# Shaping a minibinder against a Pseudomonas antitoxin protein

The target is an antitoxin Xre/MbcA/ParS-like toxin-binding domain-containing protein from Pseudomonas, or possibly one domain of it. Its largely helical site combines a hydrophobic patch with positively charged side chains.

Target sequence: MRPVAKSSGGVLSDRQQSRATASLTYRQRLRHLLHLPTETTDQQIHDLIELGFTSNNVRALIDLGVLNTDLQGRLSSGGHSTADESDYVFRIAHILSLAEIFFGDIEKAIRWLSKPKTQFAGKTPFQMLSTSPGTRRVEELLAQGTEGMTL

Starting binder: MTAKEIVEELSEIKDFDEFLKEFKKELKEKPVSLSFSEIQEVGKEMEELLESGEIVSSSESDEEIDDLTFEVIDEIFAYLSQ

Co-folded model of the target and the binder:
């Protein structure tokens, strides 16, 4: 996808306006990636993760090619994910939402997330998402760009 | 001093590899003020400098311009992680 031109209009503070816009955009992008209604609460997402994502919840991520081969194959063939697999899928959607906001373009976000980084000892940001601490490290870089956005 | 001002100071350096080396050095030597919008602006300015040919690497495809821009952004991330 092409980069989208950014626009913002702040009256009191450009930083305050940017944080508010980024937080709303994050929530919308996350729900969009998981094929969830915009109003879905974090409690409802938690409940869904415990129940397990279906192919409908992960189709956008499959189409973007960001799920590993085994998971893509199993969910595409009509399987459903475990709670652990759903939590991993959520970490991908979460980080991709943050990265898309930071880079302004989903394709740039995916490319950045796919490149090995010295700060991750040669792993890609996508590879760091295999664990919660690794995800937190990637989140911290991108969250500096979102400045206090409520996740 | 902002990271964008560092980029502007170093924009006279034509070779990207030399630019990146000096950029990394400046980040370590100067107190740098950074916000979300400033990092995004650095990315946009680097894209413009690379597209216009004011800074040149051996590769000029759009994907390679993104990769070079990522290297600059990643140096900022490394600085912020210290």
């Amino acid at each position: 996808m092409r980069p989208v031109a950014k626009s913002s209009g702040g009256v009191l503070s450009d930083r305050q306006q940017s944080r508010a816009t980024a937080s709303l955009t994050y929530r919308q992008r996350l729900r969009h990636l998981l094929h969830l209604p915009t109003e879905t609460t974090d409690q409802q997402i938690h409940d869904l993760i415990e129940l397990g994502f279906t192919s409908n919840n992960v189709r956008a991520l499959i189409d973007l090619g960001v799920l590993n081969t085994d998971l893509q194959g199993r969910l595409s063939s009509g399987g459903h994910s475990t709670a652990d697999e759903s939590d991993y899928v959520f970490r991908i959607a979460h980080i991709l939402s943050l990265a898309e906001i930071f880079f302004g373009d989903i394709e740039k976000a995916i490319r950045w997330l796919s490149k090995p980084k010295t700060q991750f000892a040669g792993k890609t940001p996508f590879q760091m998402l295999s664990t919660s601490p690794g995800t937190r490290r990637v989140e911290e870089l991108l969250a500096q760009g979102t400045e206090g956005m409520t996740l | 001093m902002t990271a964008k001002e560092i980029v502007e100071e170093l924009s006279e350096i034509k070779d990207f590899d030399e630019f990146l080396k000096e950029f990394k050095k400046e980040l370590k030597e100067k107190p740098v003020s950074l916000s979300f919008s400033e990092i995004q602006e650095v990315g946009k300015e680097m894209e413009e400098l690379l597209e216009s040919g004011e800074i040149v690497s051996s590769s000029e495809s759009d994907e390679e311009i993104d990769d070079l821009t990522f290297e600059v952004i990643d140096e900022i991330f490394a600085y912020l992680s210290q």

All structures and outcomes here are computed rather than measured, and reflect how a structure prediction rates each interface.

The binder has 82 residues and carries every substitution; residues numbered above 100 are always the target's. From helix 3, Phe36 and Ile39 rest against Phe102. From helix 4, Phe70, Ile73 and Phe77 together cover Phe102, Phe103, Trp112 and Leu141. Acidic binder residues pair with Lys108, Arg111, Lys115 and Lys117. Each design modifies the running best, initially this starting binder.

## What comes of threonine in place of Ser35, leucine in place of Phe70 and glutamate in place of Leu80?

Predicted binding is much weaker. Leu70 keeps Phe103, Arg111 and Trp112 but loses Lys108, while Ile73 trades Phe102 for Phe103. Glu80 still meets Gln144, and Thr35 has no lasting partner. A flat ring may suit position 70's aromatic surroundings better than a branched chain.

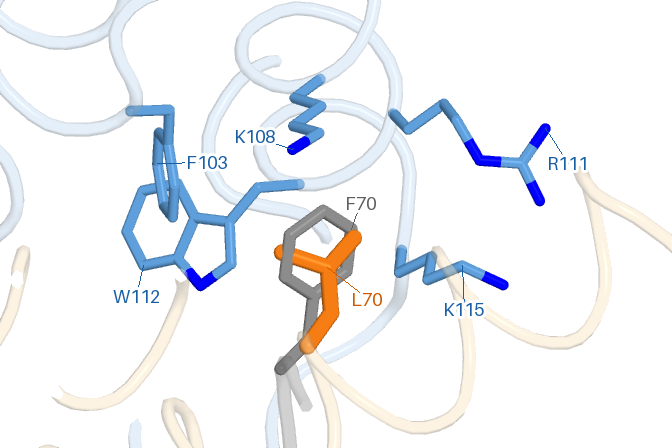
Leucine (orange) in place of Phe70 (gray), with target residues in blue, including Phe103, Lys108 and Trp112. Only one of the repeated predictions is pictured each time, with dashes for its possible hydrogen bonds; the discussion ignores those that don't recur across predictions.

## What about valine in place of Ser35, tyrosine in place of Lys44 and lysine in place of Leu80?

This design ranks higher and becomes the running best. Tyr44 brushes Phe102 and Phe103, where lysine had no stable contact, perhaps extending the aromatic cover. Lys80 retains Gln144, which Phe36 now also reaches, and Val35 gives up a faint contact with target Arg15. No single substitution can be credited.

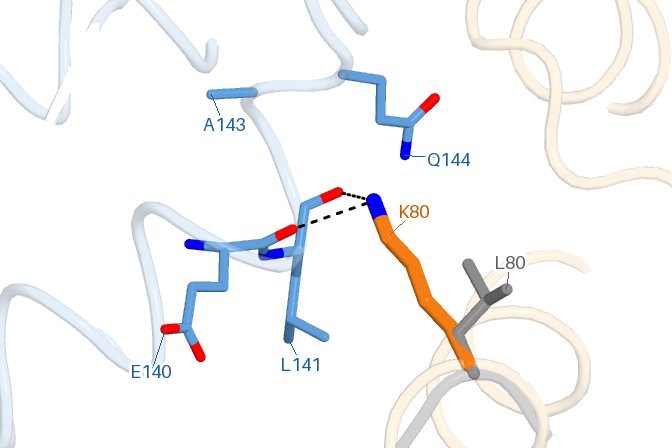
Lysine in place of Leu80 near target Leu141 and Gln144, with the old binder superimposed on the new pose.

## How do leucine in place of Phe36, arginine in place of Gln40 and valine in place of Glu51 fare?

The design ranks far lower, with no reliable placement. Phe36 had covered Ile101 and Phe102 while Gln40 hydrogen-bonded to their backbone; Glu51 had no partner. Smaller leucine and longer, charged arginine may fit this patch poorly.

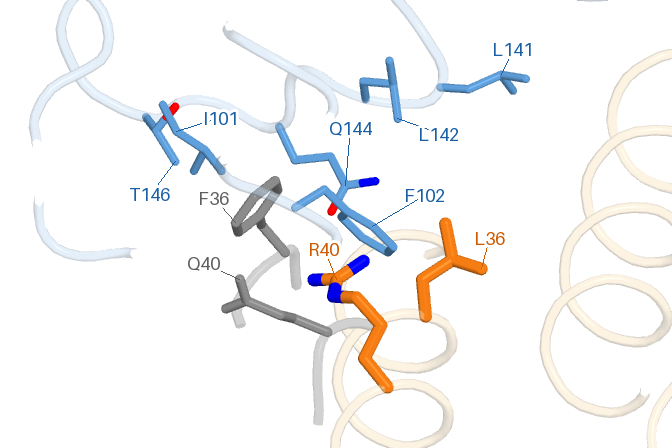
Leucine in place of Phe36 and arginine in place of Gln40, overlaid on the earlier pose by target Ile101 and Phe102.

## What about tyrosine in place of Leu34, tyrosine in place of Asp66 and leucine in place of Phe77?

These are predicted to impair binding severely, and the pose is uncertain. Leu34 was peripheral, but Asp66 paired with Arg111 and Phe77 lay against Phe102, Trp112 and Leu141. Losing either the charge or the ring could matter.

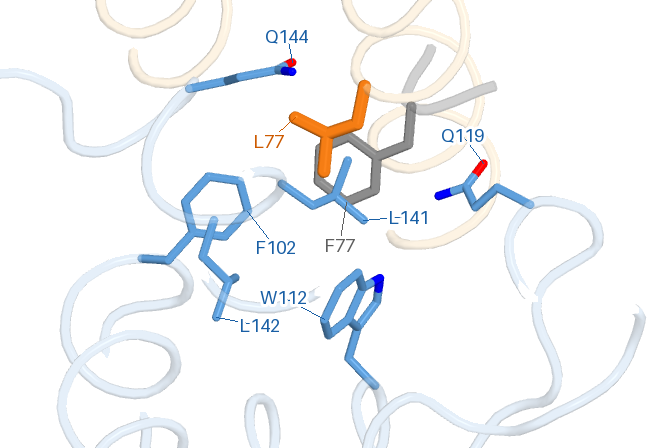
Leucine in place of Phe77, with target Phe102, Trp112 and Leu141.

## What follows from phenylalanine in place of Leu34, tyrosine in place of Glu47 and arginine in place of Ile73?

Predicted binding is far weaker, without a dependable pose. Tyrosine cannot reproduce Glu47's salt bridge to Lys108, and arginine puts a probably costly charge where Ile73 met hydrophobic Phe102.

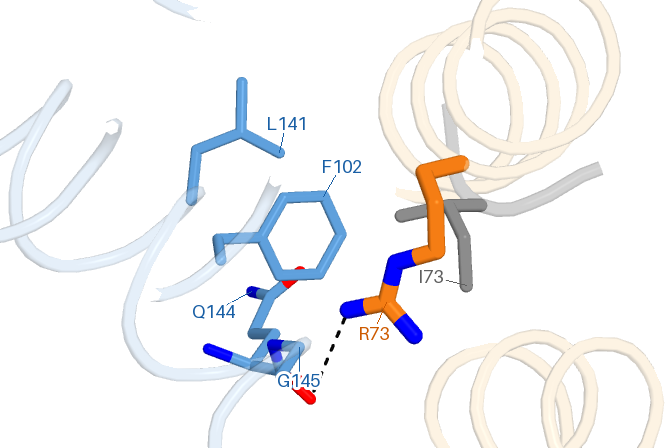
Arginine in place of Ile73, with target Phe102 and Leu141.

## What about leucine in place of Glu51, glycine in place of Asp66 and tyrosine in place of Phe77?

The modelled interface deteriorates sharply. Gly66 forfeits the Arg111 salt bridge and may loosen helix 4. Tyr77 hydrogen-bonds to the Leu141 backbone, but both it and Phe36 lose Phe102. Leu51 only grazes target Arg15.

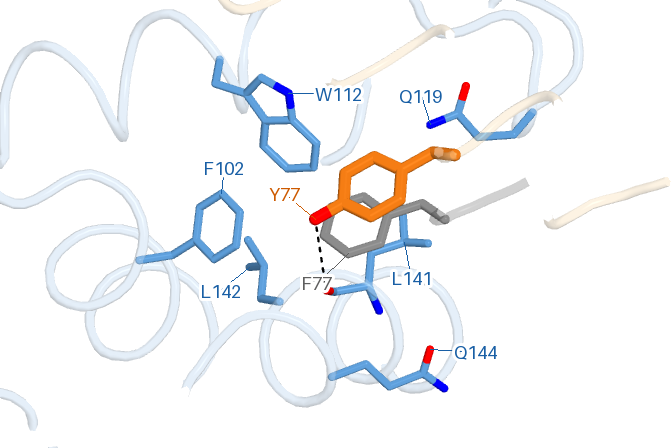
Tyrosine in place of Phe77, with target Phe102, Trp112 and Leu141.

## How do tyrosine in place of Glu48, glutamate in place of Asp62 and tyrosine in place of Asp66 fare?

The design ranks much lower, and the binder shifts. Positions 48 and 62 remain without steady partners. Tyr66 still leans on Lys108 but cannot form a salt bridge with Arg111, making it the likeliest cause.

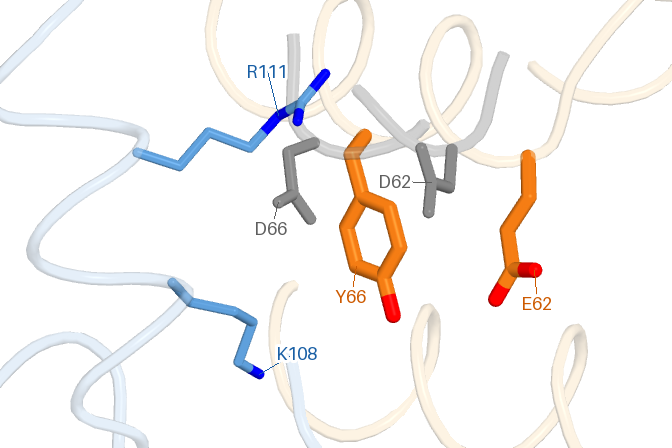
Tyrosine in place of Asp66 and glutamate in place of Asp62 by target Lys108 and Arg111, with the old binder superimposed.

## What about tyrosine in place of Asp67, tryptophan in place of Asp74 and tyrosine in place of Ser81?

Predicted binding is much weaker, and no trustworthy pose emerges. Asp67 had paired with Arg111 and Lys115, Asp74 with Lys117 and Trp112, and Ser81 with Gln119. Bulky neutral rings probably cannot sustain this polar network.

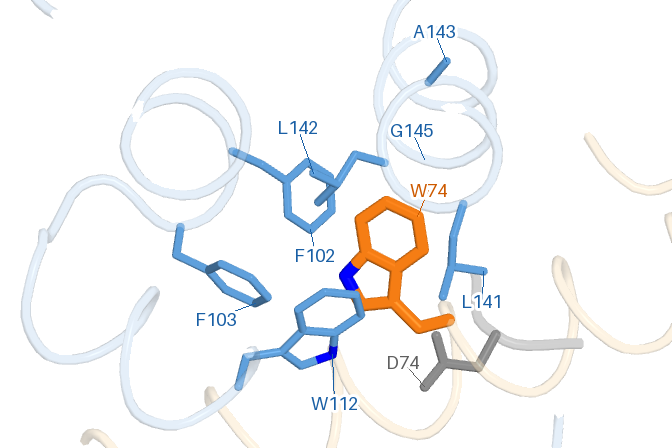
Tryptophan in place of Asp74, with target Phe102, Phe103 and Trp112.

## What comes of methionine in place of Leu34, aspartate in place of Phe70 and histidine in place of Phe77?

The design ranks far lower and cannot be placed reliably. Both phenylalanines had touched Trp112 and its hydrophobic neighbours, so making both polar plausibly strips away too much nonpolar surface.

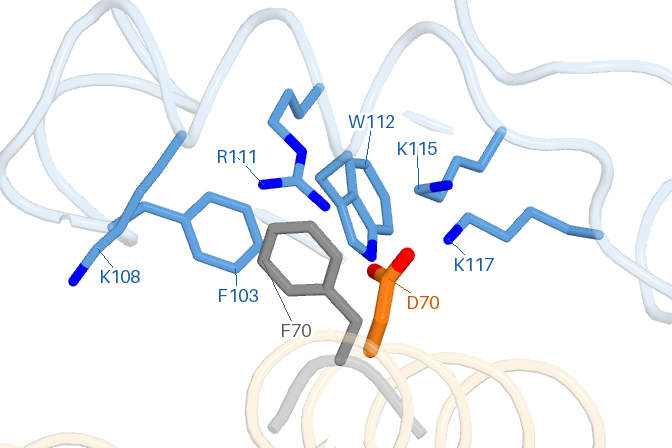
Aspartate in place of Phe70, overlaid on the earlier pose by target Phe103, Arg111 and Trp112.

## What about asparagine in place of Ile39, isoleucine in place of Asp62 and tyrosine in place of Glu63?

These are predicted to impair binding greatly, leaving the pose unresolved. Polar asparagine may be a poor replacement for Ile39 against Phe102, and Tyr63 removes an acid beside Arg111.

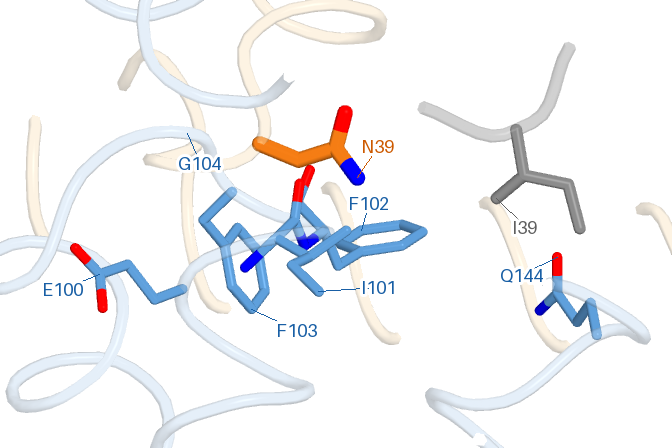
Asparagine in place of Ile39, overlaid on the earlier pose by target Ile101 and Phe102.

## How do glutamine in place of Gly43, histidine in place of Phe70 and glutamate in place of Ser81 fare?

The modelled interface improves, making this the running best. Gln43 reaches Phe103, which glycine did not, and hydrogen-bonds to its backbone. His70 loses Lys108 but keeps a ring against Phe103, Arg111 and Trp112. Glu81 preserves the Gln119 hydrogen bond, adding a salt bridge to Arg137 and contact with Leu141.

As the binder shifts, Lys80 moves from Gln144 to Leu141, Phe77 gains a backbone hydrogen bond to Gln119, and Asp66 loses its Arg111 bridge. The new contacts plausibly outweigh the losses, though no substitution is tested alone.

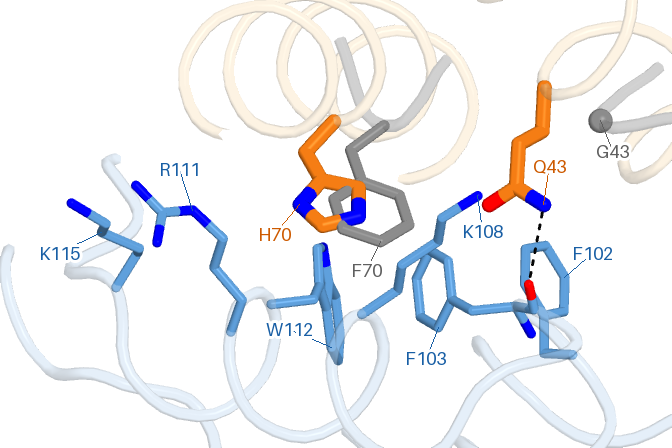
Histidine in place of Phe70 and glutamine in place of Gly43, with target Phe103, Arg111 and Trp112.

## What about methionine in place of Gln40, valine in place of His70 and tryptophan in place of Phe77?

Predicted binding is far weaker, with no convincing placement. Methionine lacks the amide that bonded to the backbone of Ile101 and Phe102, valine removes the ring beside Trp112, and tryptophan may crowd Phe77's spot.

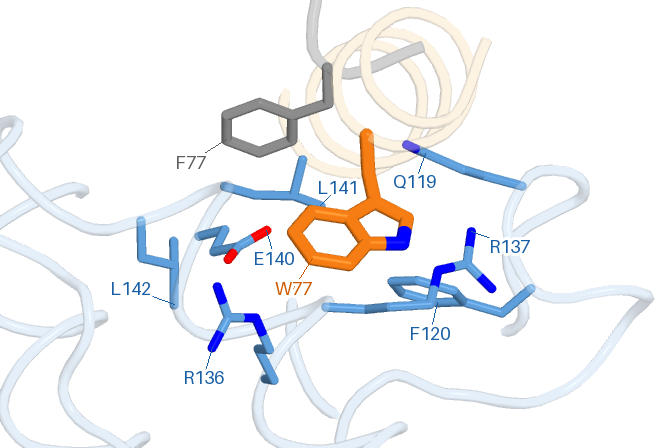
Tryptophan in place of Phe77, overlaid on the earlier pose by target Gln119, Arg137 and Leu141.

## What follows from methionine in place of Phe36, glutamate in place of Ser37 and methionine in place of Lys80?

The design ranks much lower. In a shifted pose, Met36 retains Phe102 and Glu37 finds no partner. Met80 loses lysine's hydrogen bonds to the backbone of Glu140 and Leu141, and Phe77 and Glu81 lose theirs to Gln119, suggesting that the helix end loosens its hold.

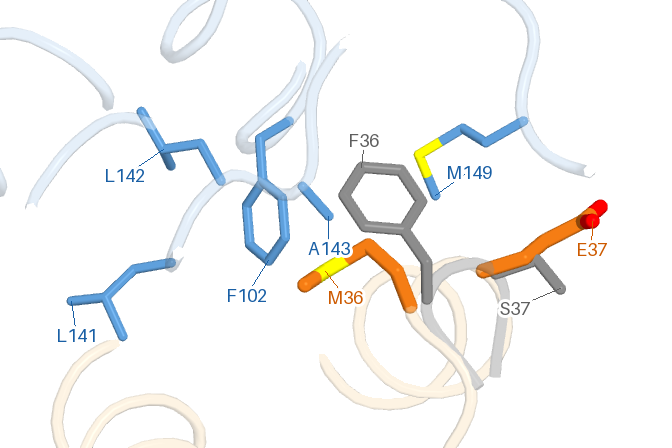
Methionine in place of Phe36 and glutamate in place of Ser37 by target Phe102 and Met149, with the old binder superimposed.

## What about glutamine in place of Glu47, arginine in place of Lys80 and alanine in place of Glu81?

The modelled interface deteriorates greatly, and the pose moves. Removing the two acids eliminates their salt bridges to Lys108 and Arg137, while Arg80 turns to Gln144. A new bridge from Asp66 to Lys108 apparently cannot compensate.

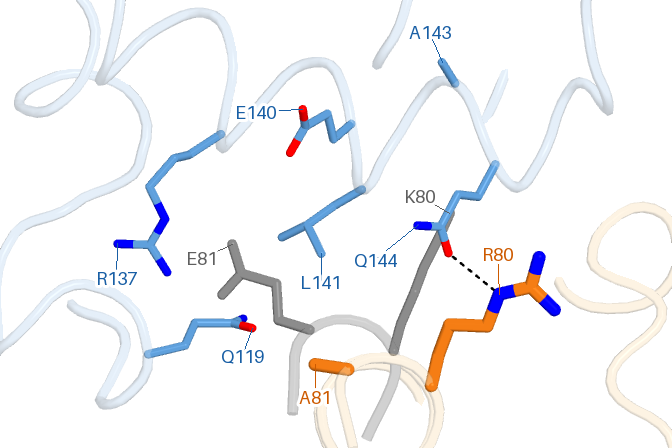
Arginine in place of Lys80 and alanine in place of Glu81, with target Arg137, Leu141 and Gln144.

## How do serine in place of Val35, glutamate in place of Ser37 and histidine in place of Ile39 fare?

Predicted binding is much weaker, although Glu37 gains a salt bridge to target Arg19. Ser35 stays unengaged. His39 still meets Phe102, but the binder moves and Phe36 loses Phe102 and Ala143, perhaps displaced by the histidine ring.

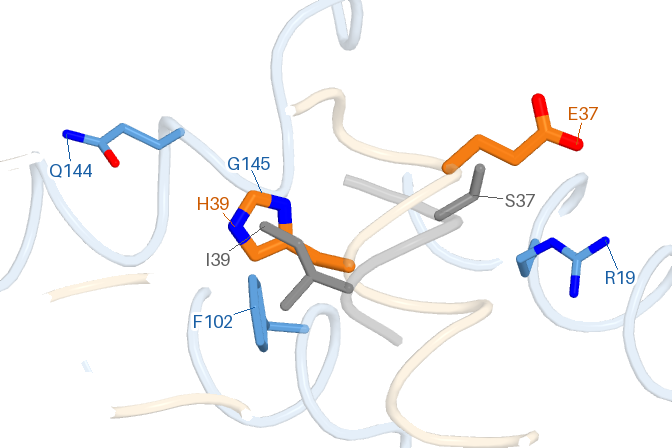
Histidine in place of Ile39 and glutamate in place of Ser37, with target Arg19 and Phe102.

## What about serine in place of Val35, histidine in place of Ile39 and proline in place of Glu60?

This design also ranks far lower. Pro60 makes no lasting contact, and Phe36 again leaves Phe102 as the pose shifts. The repetition points to His39, since the starting binder held that contact with Ser35 present.

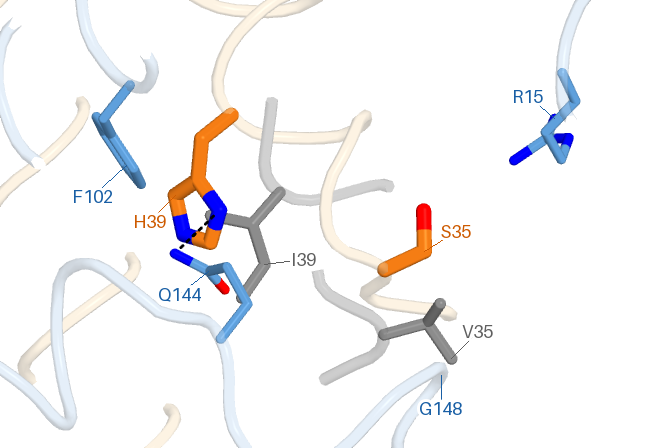
Histidine in place of Ile39 and serine in place of Val35, with target Phe102 and Gln144.

## What comes of isoleucine in place of Val7, glutamate in place of Ser37 and aspartate in place of Ser58?

Predicted binding is far weaker, and the pose is unreliable. None of the replaced residues steadily touched the target, so contacts do not explain this result.

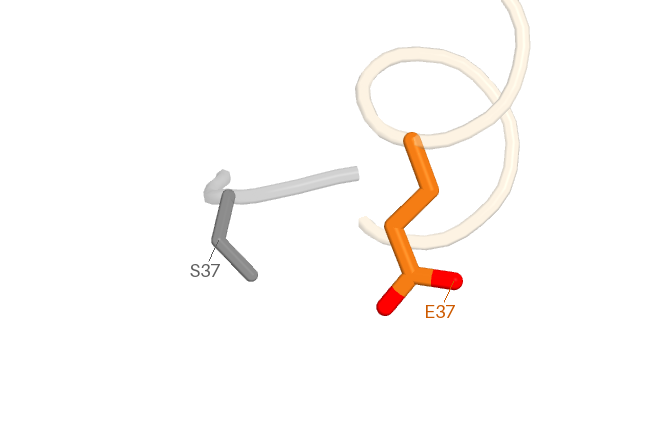
Glutamate in place of Ser37, overlaid on the earlier pose, with no target residue near enough to show.

## What does this target want from a binder?

The best design ranks far above the start and has a confidently predicted interface. It carries Val35, Tyr44 and Lys80, followed by Gln43, His70 and Glu81.

Final binder: MTAKEIVEELSEIKDFDEFLKEFKKELKEKPVSLVFSEIQEVQYEMEELLESGEIVSSSESDEEIDDLTHEVIDEIFAYKEQ

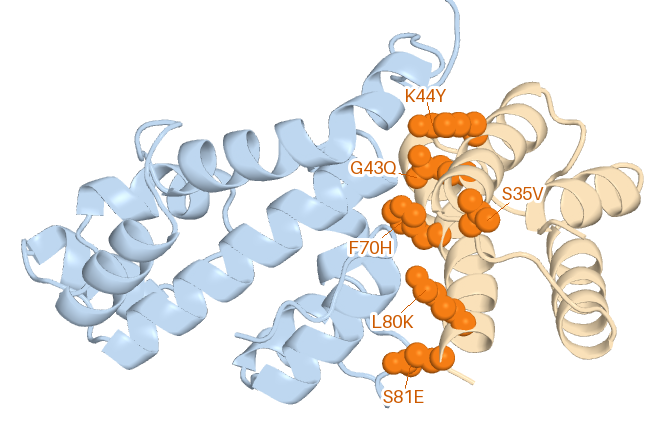
The final complex, with the target pale blue, the binder pale orange and side chains changed from the start as orange spheres.

The predictions favor hydrophobic cover for target Phe102 from Phe36, Ile39, Ile73 and Phe77, plus a flat ring at position 70 against Phe103 and Trp112. Around this core, they favor hydrogen-bond donors reaching the target's backbone: Gln40, Gln43 and Lys80. Acids at 47, 63, 67, 74 and 81 complement the target's lysines and arginines, with Asp66 resting against Lys108.

Because substitutions come in groups, individual preferences remain inferences. Still, the predictions argue against polar residues at 39 or 73, replacing Phe36 or Phe77, losing the ring at 70, and neutralizing the interface acids. Extra negative charge appears to need careful placement, since every design with Glu37 ranks far lower.